The target is a DUF3168 domain-containing protein from Actinomycetes, or possibly one domain of it. The binding site spans several strands and their neighbouring loops, mixing hydrophobic side chains with acidic and basic ones.

Target sequence: MTDRFDTVLADLVRELREAGIGRVDWDPSRLIAPCAVVTLTELEPGTLDGDLTATWETVLIAPDLSRTASIRQLASLLGAALTVIDTDDRIRASSVSLPSSGQHRLPALIITHTTPVKGT

The binder is an antibody Fv, numbered sequentially along each of its chains, VH and VL.

Starting design: VH: QVQLKESGPGLVAPSQSLSITCTVSGFSLTSRGVHWVRQPPGKGLEWLGIIRYVGIIEYDSALMSRLSISKDNSKSQVFLKMNSLQSTDTAMYYCASGYFLRYLPLDYWGQGTLVTVSA VL: DVLMTQTPLSLPVSLGDQASISCRSSQILLAIKGKAYLEWYLQKPGQSPKLLIYKVSNRASGVPDRFSGSGSGTDFTLKISGVEAEDLGVYYCFQSQIAPPTFGGGTQLEIK

Computed backbone of the complex, before any changes:
């Protein structure tokens, strides 16, 4: 079943929350770690008229703790996220700042994944 | 049409801070991310960081203790700040962006602004 | 960090020749599905870089068919069939598969 990308986004956020990631949103302005942000990064034509392929980046962000504790937090977030997301591209480690935390750098994992969506 | 333009201080003394402003037009900073890239004279390109359209920031790992990136969506401006400048920070500084739906690759680049770190 | 090594550093050509530029990564740029996040940029003298190829082999809008990209794993190639004067400058590969994103050192394409 193919839905509009805004519906798919809402479903991804809800399912990630149900999987145990307590703070999940598409708008990170009020998020604090640990959290996940679901972002749309690409739309490209699919194989059927009117269908698109959406590329998402779901950013898993741990609080800045000891190295071991931050790794455990990221592993926990990843485990939860992978019950929802079929990884079909890459997962990469990064260091990010959230809008709410200014310039504070937080450890992160970024999952790139795709879904079919309706064009309009 | 999409345009990016960097404005920086030109000459800066060592140990001081660098501030560069990237002013964008033809798109909203709420719809596209902006990258910073630098190029020392006669040398190659070096990626510095990105501020994503949602406001998440990623930095180069070697420079992240000295770099800050921020933006003002209403002014269409992205800011790069770098502390503790050294002569090795002399470079042309670029801001760059992709399309709305593809923040990578870097389709659009500013003309660059030269920053010279010299006593 | 992933080191991107370009060869040759300088590539003198005659107009109309075929040119081939290599980019090798210090780590495998593994794509589970599709192509790796590997791009090619051209910087002409006195100009900002310009996108040529993204995701290994896709030409950016307005880029002539004489430019083609290929490769996988650690080895990537940009080919230019029938070099024209407007193609002269420095070519950079760029990977964003593994953080942080990194540029290659550049290849100068110049007239013999």
């Amino acid at each position: 079943m193919t839905d509009r990308f805004d519906t798919v986004l809402a479903d991804l956020v809800r399912e990630l929350r149900e999987a145990g990631i307590g703070r999940v949103d598409w708008d990170p302005s009020r998020l604090i770690a640990p959290c996940a942000v679901v972002t749309l990064t690409e739309l490209e034509p699919g194989t059927l008229d009117g269908d698109l392929t959406a590329t998402w980046e779901t950013v898993l962000i741990a609080p800045d703790l000891s190295r071991t504790a931050s790794i455990r937090q990221l592993a926990s977030l990843l485990g939860a996220a992978l019950t929802v997301i079929d990884t079909d591209d890459r997962i990469r480690a990064s260091s990010v700042s959230l809008p709410s935390s200014g310039q504070h750098r937080l450890p992160a994992l970024i999952i790139t994944h795709t879904t079919p969506v309706k064009g309009t | 049409q999409v345009q990016l333009k960097e404005s920086g201080p030109g000459l800066v003394a060592p140990s001081q801070s660098l501030s560069i402003t990237c002013t964008v037009s033809g798109f909203s900073l709420t719809s596209r991310g902006v990258h910073w890239v630098r190029q020392p004279p006669g040398k190659g390109l070096e990626w510095l960081g990105i501020i994503r359209y949602v406001g998440i920031i990623e930095y180069d790992s070697a420079l992240m203790s000295r770099l800050s990136i921020s933006k003002d969506n209403s002014k269409s401006q992205v800011f790069l700040k770098m502390n503790s400048l050294q002569s090795t920070d002399t470079a042309m500084y670029y801001c760059a962006s992709g399309y709305f739906l593809r923040y990578l690759p870097l389709d659009y680049w500013g003309q660059g602004t030269l920053v010279t770190v010299s006593a | 960090d992933v080191l991107m090594t370009q060869t040759p550093l300088s590539l003198p050509v005659s107009l109309g020749d075929q040119a081939s530029i290599s980019c090798r990564s210090s780590q495998i740029l593994l794509a589970i599905k599709g192509k790796a996040y590997l791009e090619w940029y051209l910087q002409k003298p006195g100009q900002s870089p310009k996108l040529l190829i993204y995701k290994v082999s896709n030409r950016a809008s307005g880029v002539p068919d004489r430019f083609s990209g290929s490769g996988s794993g650690t080895d990537f190639t940009l080919k230019i069939s029938g070099v024209e004067a407007e193609d002269l400058g420095v070519y950079y590969c760029f990977q964003s598969q593994i953080a942080p994103p990194t540029f290659g050192g550049g290849t100068q394409l110049e007239i013999k």

All structures and outcomes here are computed predictions, and none has been checked in the laboratory.

## Trial 1: VH position 59

With VH Y59L, predicted binding is weaker than for the starting design. Tyr59, in CDR-H2, hydrogen-bonds to target Gln103 and rests against target Arg105. Leucine cannot form that side-chain bond, which may matter, but the mutant's placement is too uncertain to tell.

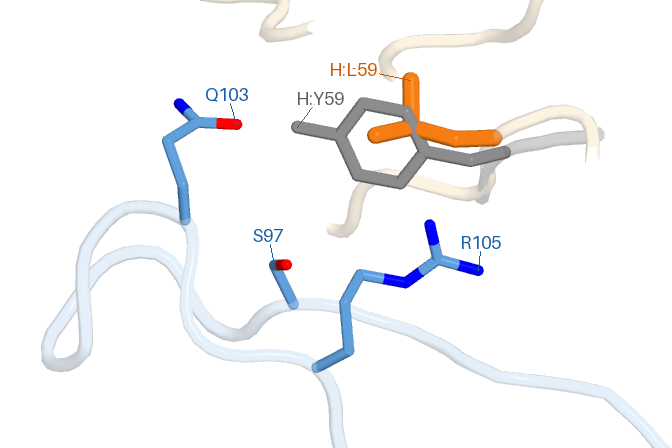
VH Y59L near target Ser97, Gln103 and Arg105, with the old side chain gray, the new one orange and target residues blue. The close-ups each come from a single predicted structure, whose polar contacts are dashed; only those that persist from model to model count as bonds in the text.

## Trial 2: VH positions 52, 54 and 101

VH R52F/V54I/L101I gives a large predicted loss. Arg52 forms a salt bridge with target Glu57, Val54 contacts target Pro28 and Thr39, and Leu101 meets target Leu40. Phenylalanine removes the bridging charge, but with simultaneous changes and no reliable modelled complex, blame cannot be assigned.

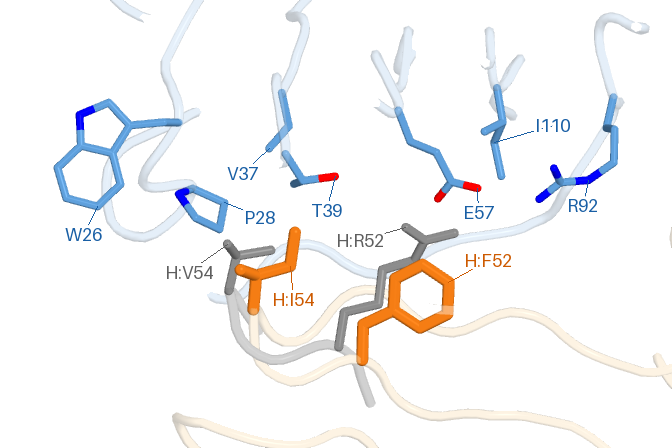
VH R52F/V54I with target residues including Pro28, Thr39 and Glu57.

## Trial 3: VH position 55

VH G55N scores far below the starting design. Gly55 only grazes target Ser97 and Pro99, and the mutant has no dependable placement. CDR-H2 may need glycine's small size or backbone freedom here.

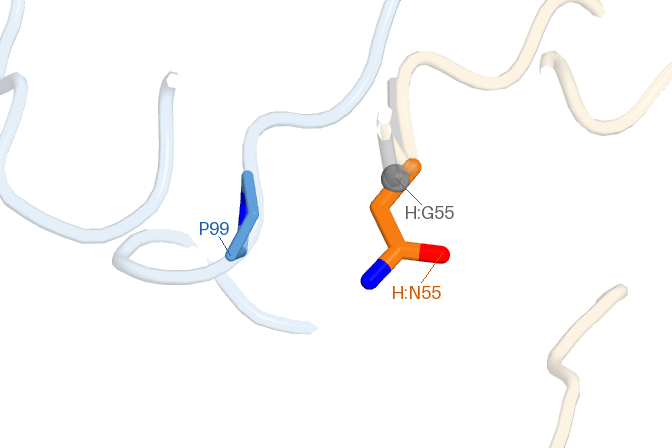
VH G55N beside target Pro99.

## Trial 4: VH position 103

VH Y103L is predicted to be helpful and becomes the working design. Tyr103, in CDR-H3, lies against target Thr41 and Glu57 and hydrogen-bonds to the latter. Leucine keeps only the Thr41 contact. A smaller side chain may fit more easily, though the contacts alone do not explain the gain.

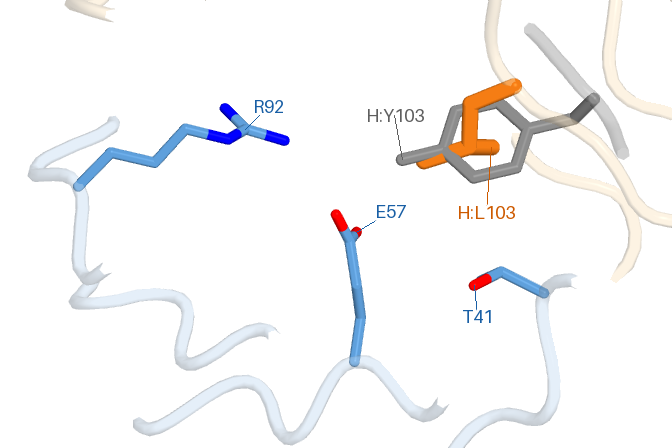
VH Y103L with target Thr41, Glu57 and Arg92.

## Trial 5: VH position 58

For VH E58D, the predicted effect is strongly negative. Glu58 forms a salt bridge with target Arg92 and a hydrogen bond with target Ser94. The mutant's position is unresolved, but aspartate has the same charge and is a carbon shorter, suggesting that reach matters.

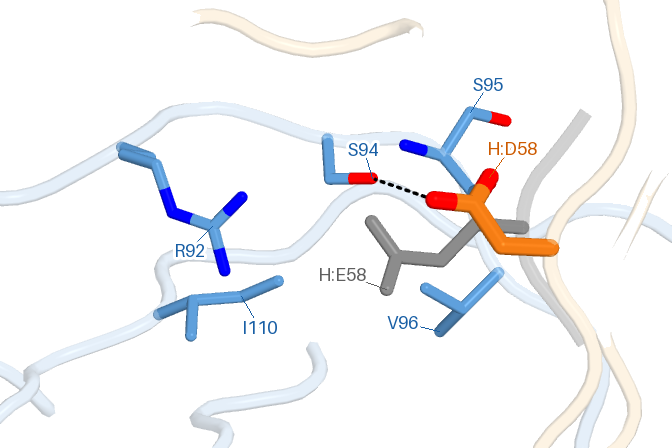
VH E58D with target residues including Arg92 and Ser94.

## Trial 6: VH position 59

VH Y59H is predicted to be harmless, scoring about level with the working design, and is not kept. Histidine trades tyrosine's hydrogen bond to target Gln103 for one to target Arg105, while still resting against that arginine. VH Met64 also gains contact with Arg105. The exchanges may roughly cancel.

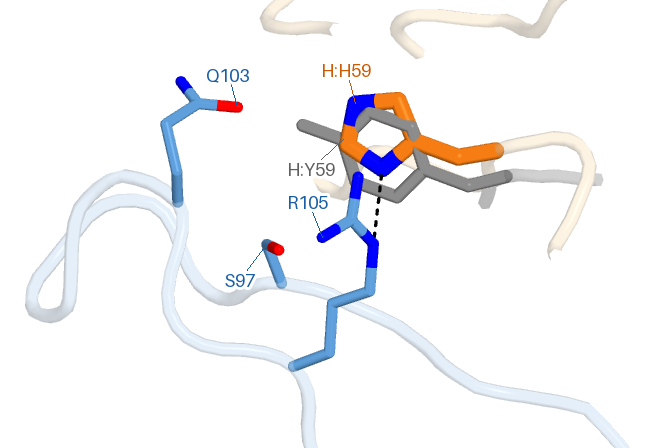
VH Y59H near target Ser97, Gln103 and Arg105.

## Trial 7: VH position 52

Predicted binding is much weaker with VH R52L, and no trustworthy arrangement emerges. Arg52 sits near the like-charged target Arg92, but leucine also gives up the salt bridge to target Glu57. That attraction apparently outweighs any repulsion.

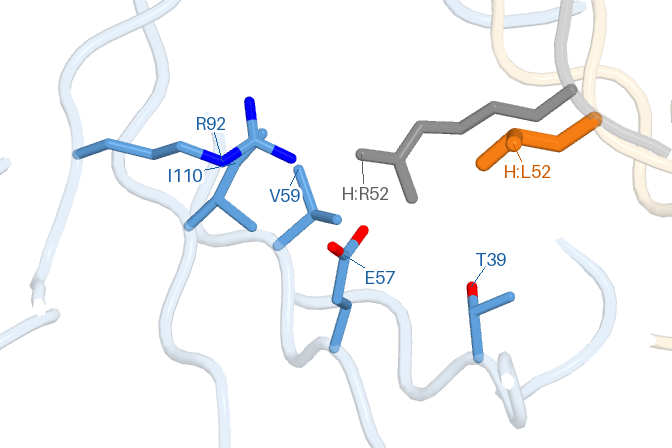
VH R52L with target residues including Glu57 and Arg92.

## Trial 8: VH positions 55, 57 and 101

VH G55S/I57F/L101Q scores far below the working design. Ile57 touches target Ser97 and pairs with it backbone to backbone, while Leu101 lies against target Leu40 and Thr41. Added bulk at 55 or 57, or polarity at 101, could each be responsible; the uncertain model cannot separate them.

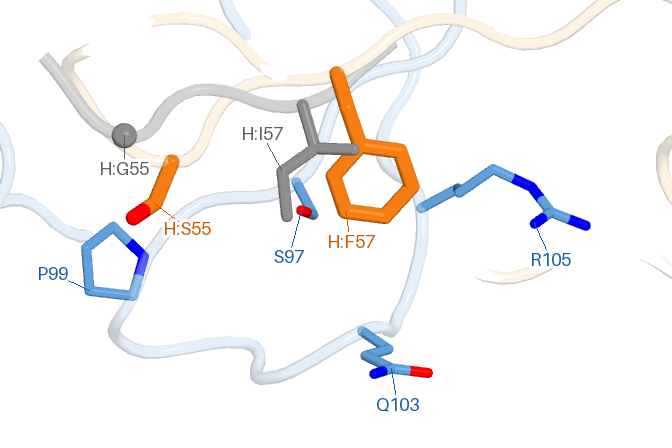
VH G55S/I57F near target Ser97, Pro99, Gln103 and Arg105.

## Trial 9: VH position 101

VH L101N brings a large predicted loss. The mutant cannot be placed reliably, but a shorter, polar amide is plausibly a poor substitute for leucine's nonpolar contact with target Leu40 and Thr41.

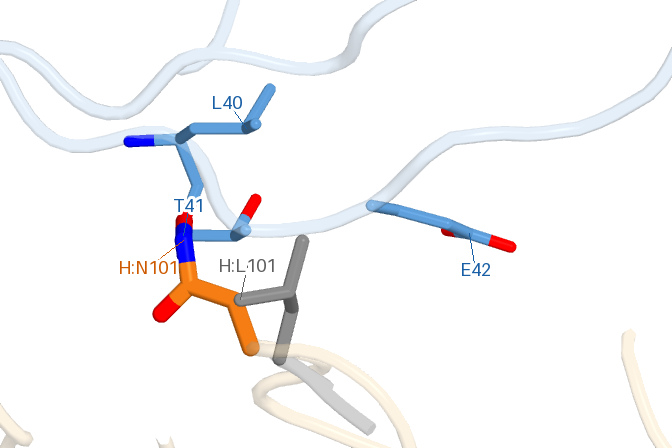
VH L101N with target Leu40, Thr41 and Glu42.

## Trial 10: VH positions 52 and 56, VL position 97

Combining VH R52H/I56F with VL Q97E is predicted to be very harmful. Mostly neutral histidine is unlikely to preserve the bridge to target Glu57. Phenylalanine may crowd the patch Ile56 occupies, formed by target Pro28, Val37, Val59 and Val96. VL Gln97 merely brushes target Arg90 and Arg92. Without a credible complex, these effects remain entangled.

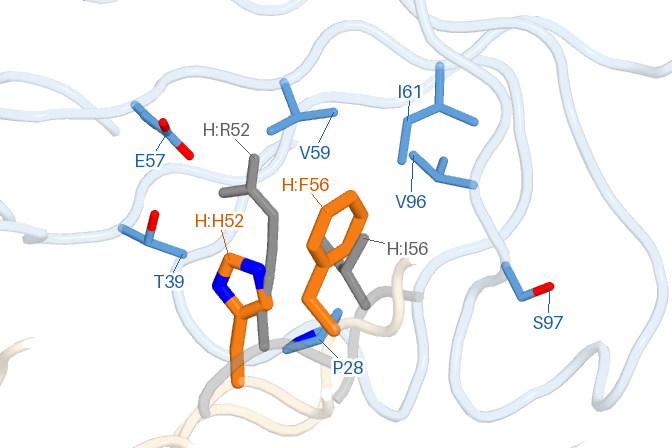
VH R52H/I56F with target residues including Pro28, Glu57, Val59 and Val96.

## Trial 11: VH position 57

VH I57T yields a predicted gain and joins the working design. Threonine keeps the backbone pairing with target Ser97 but gives up isoleucine's side-chain contact. Meanwhile, VH Arg52 settles against target Glu57, and VH Ile56 loses touch with target Val59. A small polar residue may suit these polar surroundings, although no new hydrogen bond appears.

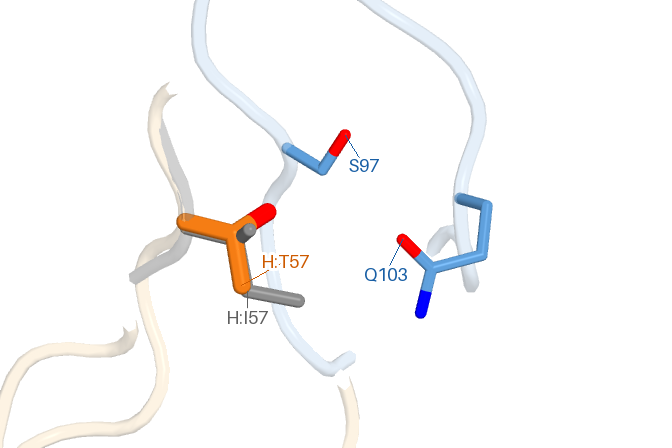
VH I57T beside target Ser97 and Gln103.

## Trial 12: VH position 59, VL positions 32 and 101

With VH Y59L and VL I32L/P101D, predicted binding is much stronger, and all three are carried forward. VL Pro101 had no consistent partner, whereas Asp101 forms a salt bridge with target Arg92. VL Leu32 retains contact with target Asp89 but not Asp88, and VH Leu59 stays against target Arg105.

Nearby, VH Ile56 reaches target Leu98. VH Thr57 gains hydrogen bonds to target Ser97 and Arg105, while the backbones of VH Met64 and Leu67 release Arg105. The new salt bridge is an attractive explanation, but no variant isolates it. Y59L was unfavorable alone in the starting design, so it may be either tolerated in this setting or offset by the others.

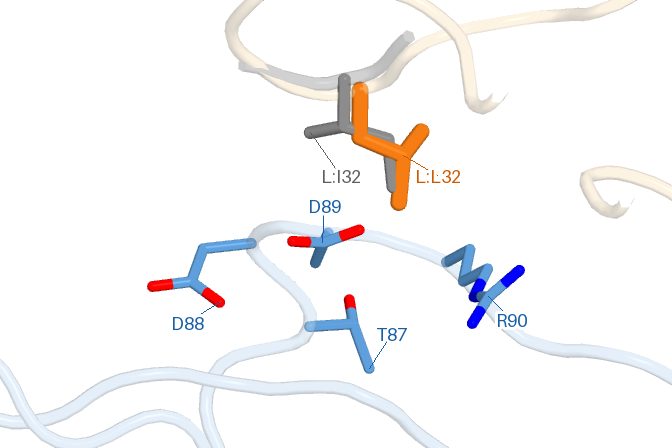
VL I32L with target Thr87, Asp88, Asp89 and Arg90.

## Trial 13: VL position 37

The predicted effect of VL Y37F is negative. The ring still lies against target Asp89 and Arg90, but without its hydroxyl the hydrogen bond to Asp89 disappears. VL Ser96 also loses a hydrogen bond to Arg90, suggesting that the hydroxyl supports a local polar network.

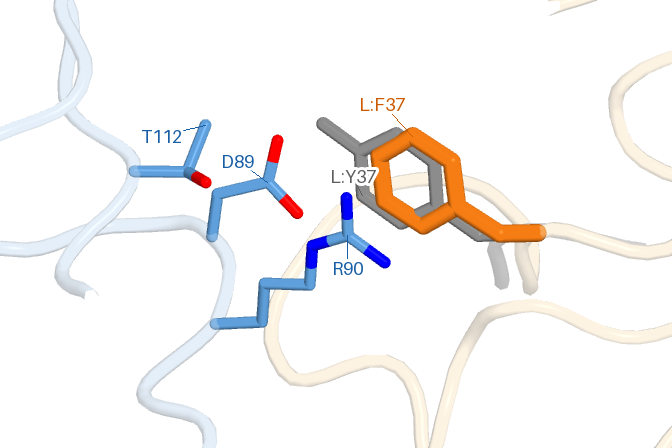
VL Y37F with target Asp89, Arg90 and Thr112.

## Trial 14: VH positions 53, 57 and 102

VH Y53D/T57S/R102P scores well below the working design, a large loss. Asp53 drops tyrosine's hydrogen bond to the backbone of target Leu40, and Pro102 forfeits arginine's salt bridge with target Glu42. Ser57 keeps only the backbone pairing with target Ser97. VH Arg52 and Leu101 lose close contacts too, so the damage may be shared.

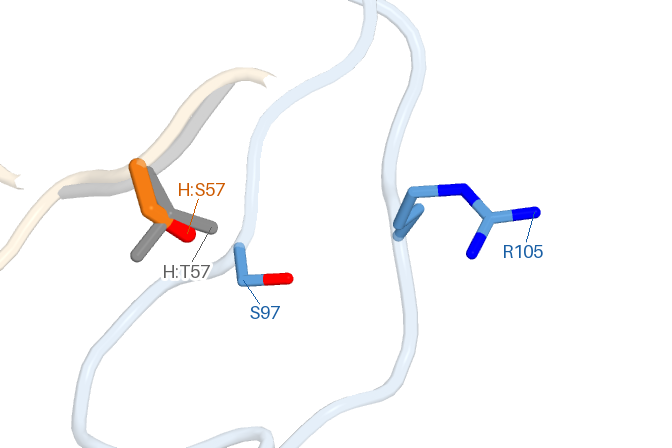
VH T57S beside target Ser97 and Arg105.

## Trial 15: VH positions 58 and 101, VL position 32

Predicted binding is far weaker for VH E58D/L101G with VL L32K. Asp58 still hydrogen-bonds to target Ser94 but misses target Arg92 and Ile110, consistent with insufficient reach. Gly101 exchanges contact with target Leu40 and Thr41 for a backbone bond to target Leu43. Despite its complementary charge, VL Lys32 only skims target Thr87, Asp88 and Asp89. Individual contributions remain unknown.

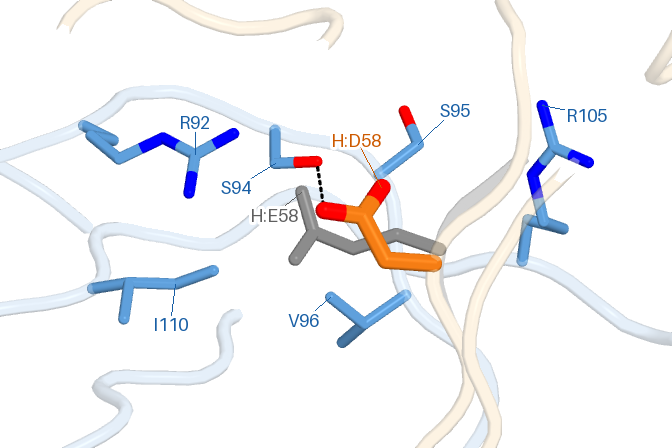
VH E58D with target residues including Arg92, Ser94 and Ile110.

## What the target wants

The best design overall comes from trial 12 and carries VH I57T/Y59L/Y103L and VL I32L/P101D. Its predicted binding is much stronger than the starting design's, with a confidently modelled interface.

Final design: VH: QVQLKESGPGLVAPSQSLSITCTVSGFSLTSRGVHWVRQPPGKGLEWLGIIRYVGITELDSALMSRLSISKDNSKSQVFLKMNSLQSTDTAMYYCASGYFLRLLPLDYWGQGTLVTVSA VL: DVLMTQTPLSLPVSLGDQASISCRSSQILLALKGKAYLEWYLQKPGQSPKLLIYKVSNRASGVPDRFSGSGSGTDFTLKISGVEAEDLGVYYCFQSQIAPDTFGGGTQLEIK

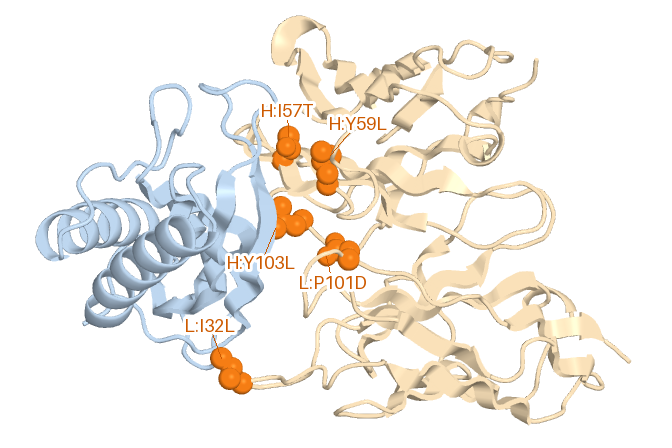
The final complex, with the target pale blue, the binder pale orange and mutated side chains as orange spheres.

The predictions favor charged side chains that reach their partners: VH Arg52 for target Glu57 and VH Glu58 for target Arg92. VL Asp101 also pairs with Arg92, and VH Arg102 with target Glu42, though neither was tested alone.

They also favor nonpolar leucine at VH 101 against target Leu40 and Thr41, leucine over tyrosine at VH 103, threonine over isoleucine at VH 57 beside target Ser97, and tyrosine at VL 37 for target Asp89. VH Ile56 covers target Val37, Val96 and Leu98, while the preference at VH 59 is less settled.

The changes to avoid, according to the predictions, are removing the charge at VH 52, shortening VH Glu58, giving VH Gly55 a side chain, making VH 101 small or polar, and deleting the hydroxyl of VL Tyr37.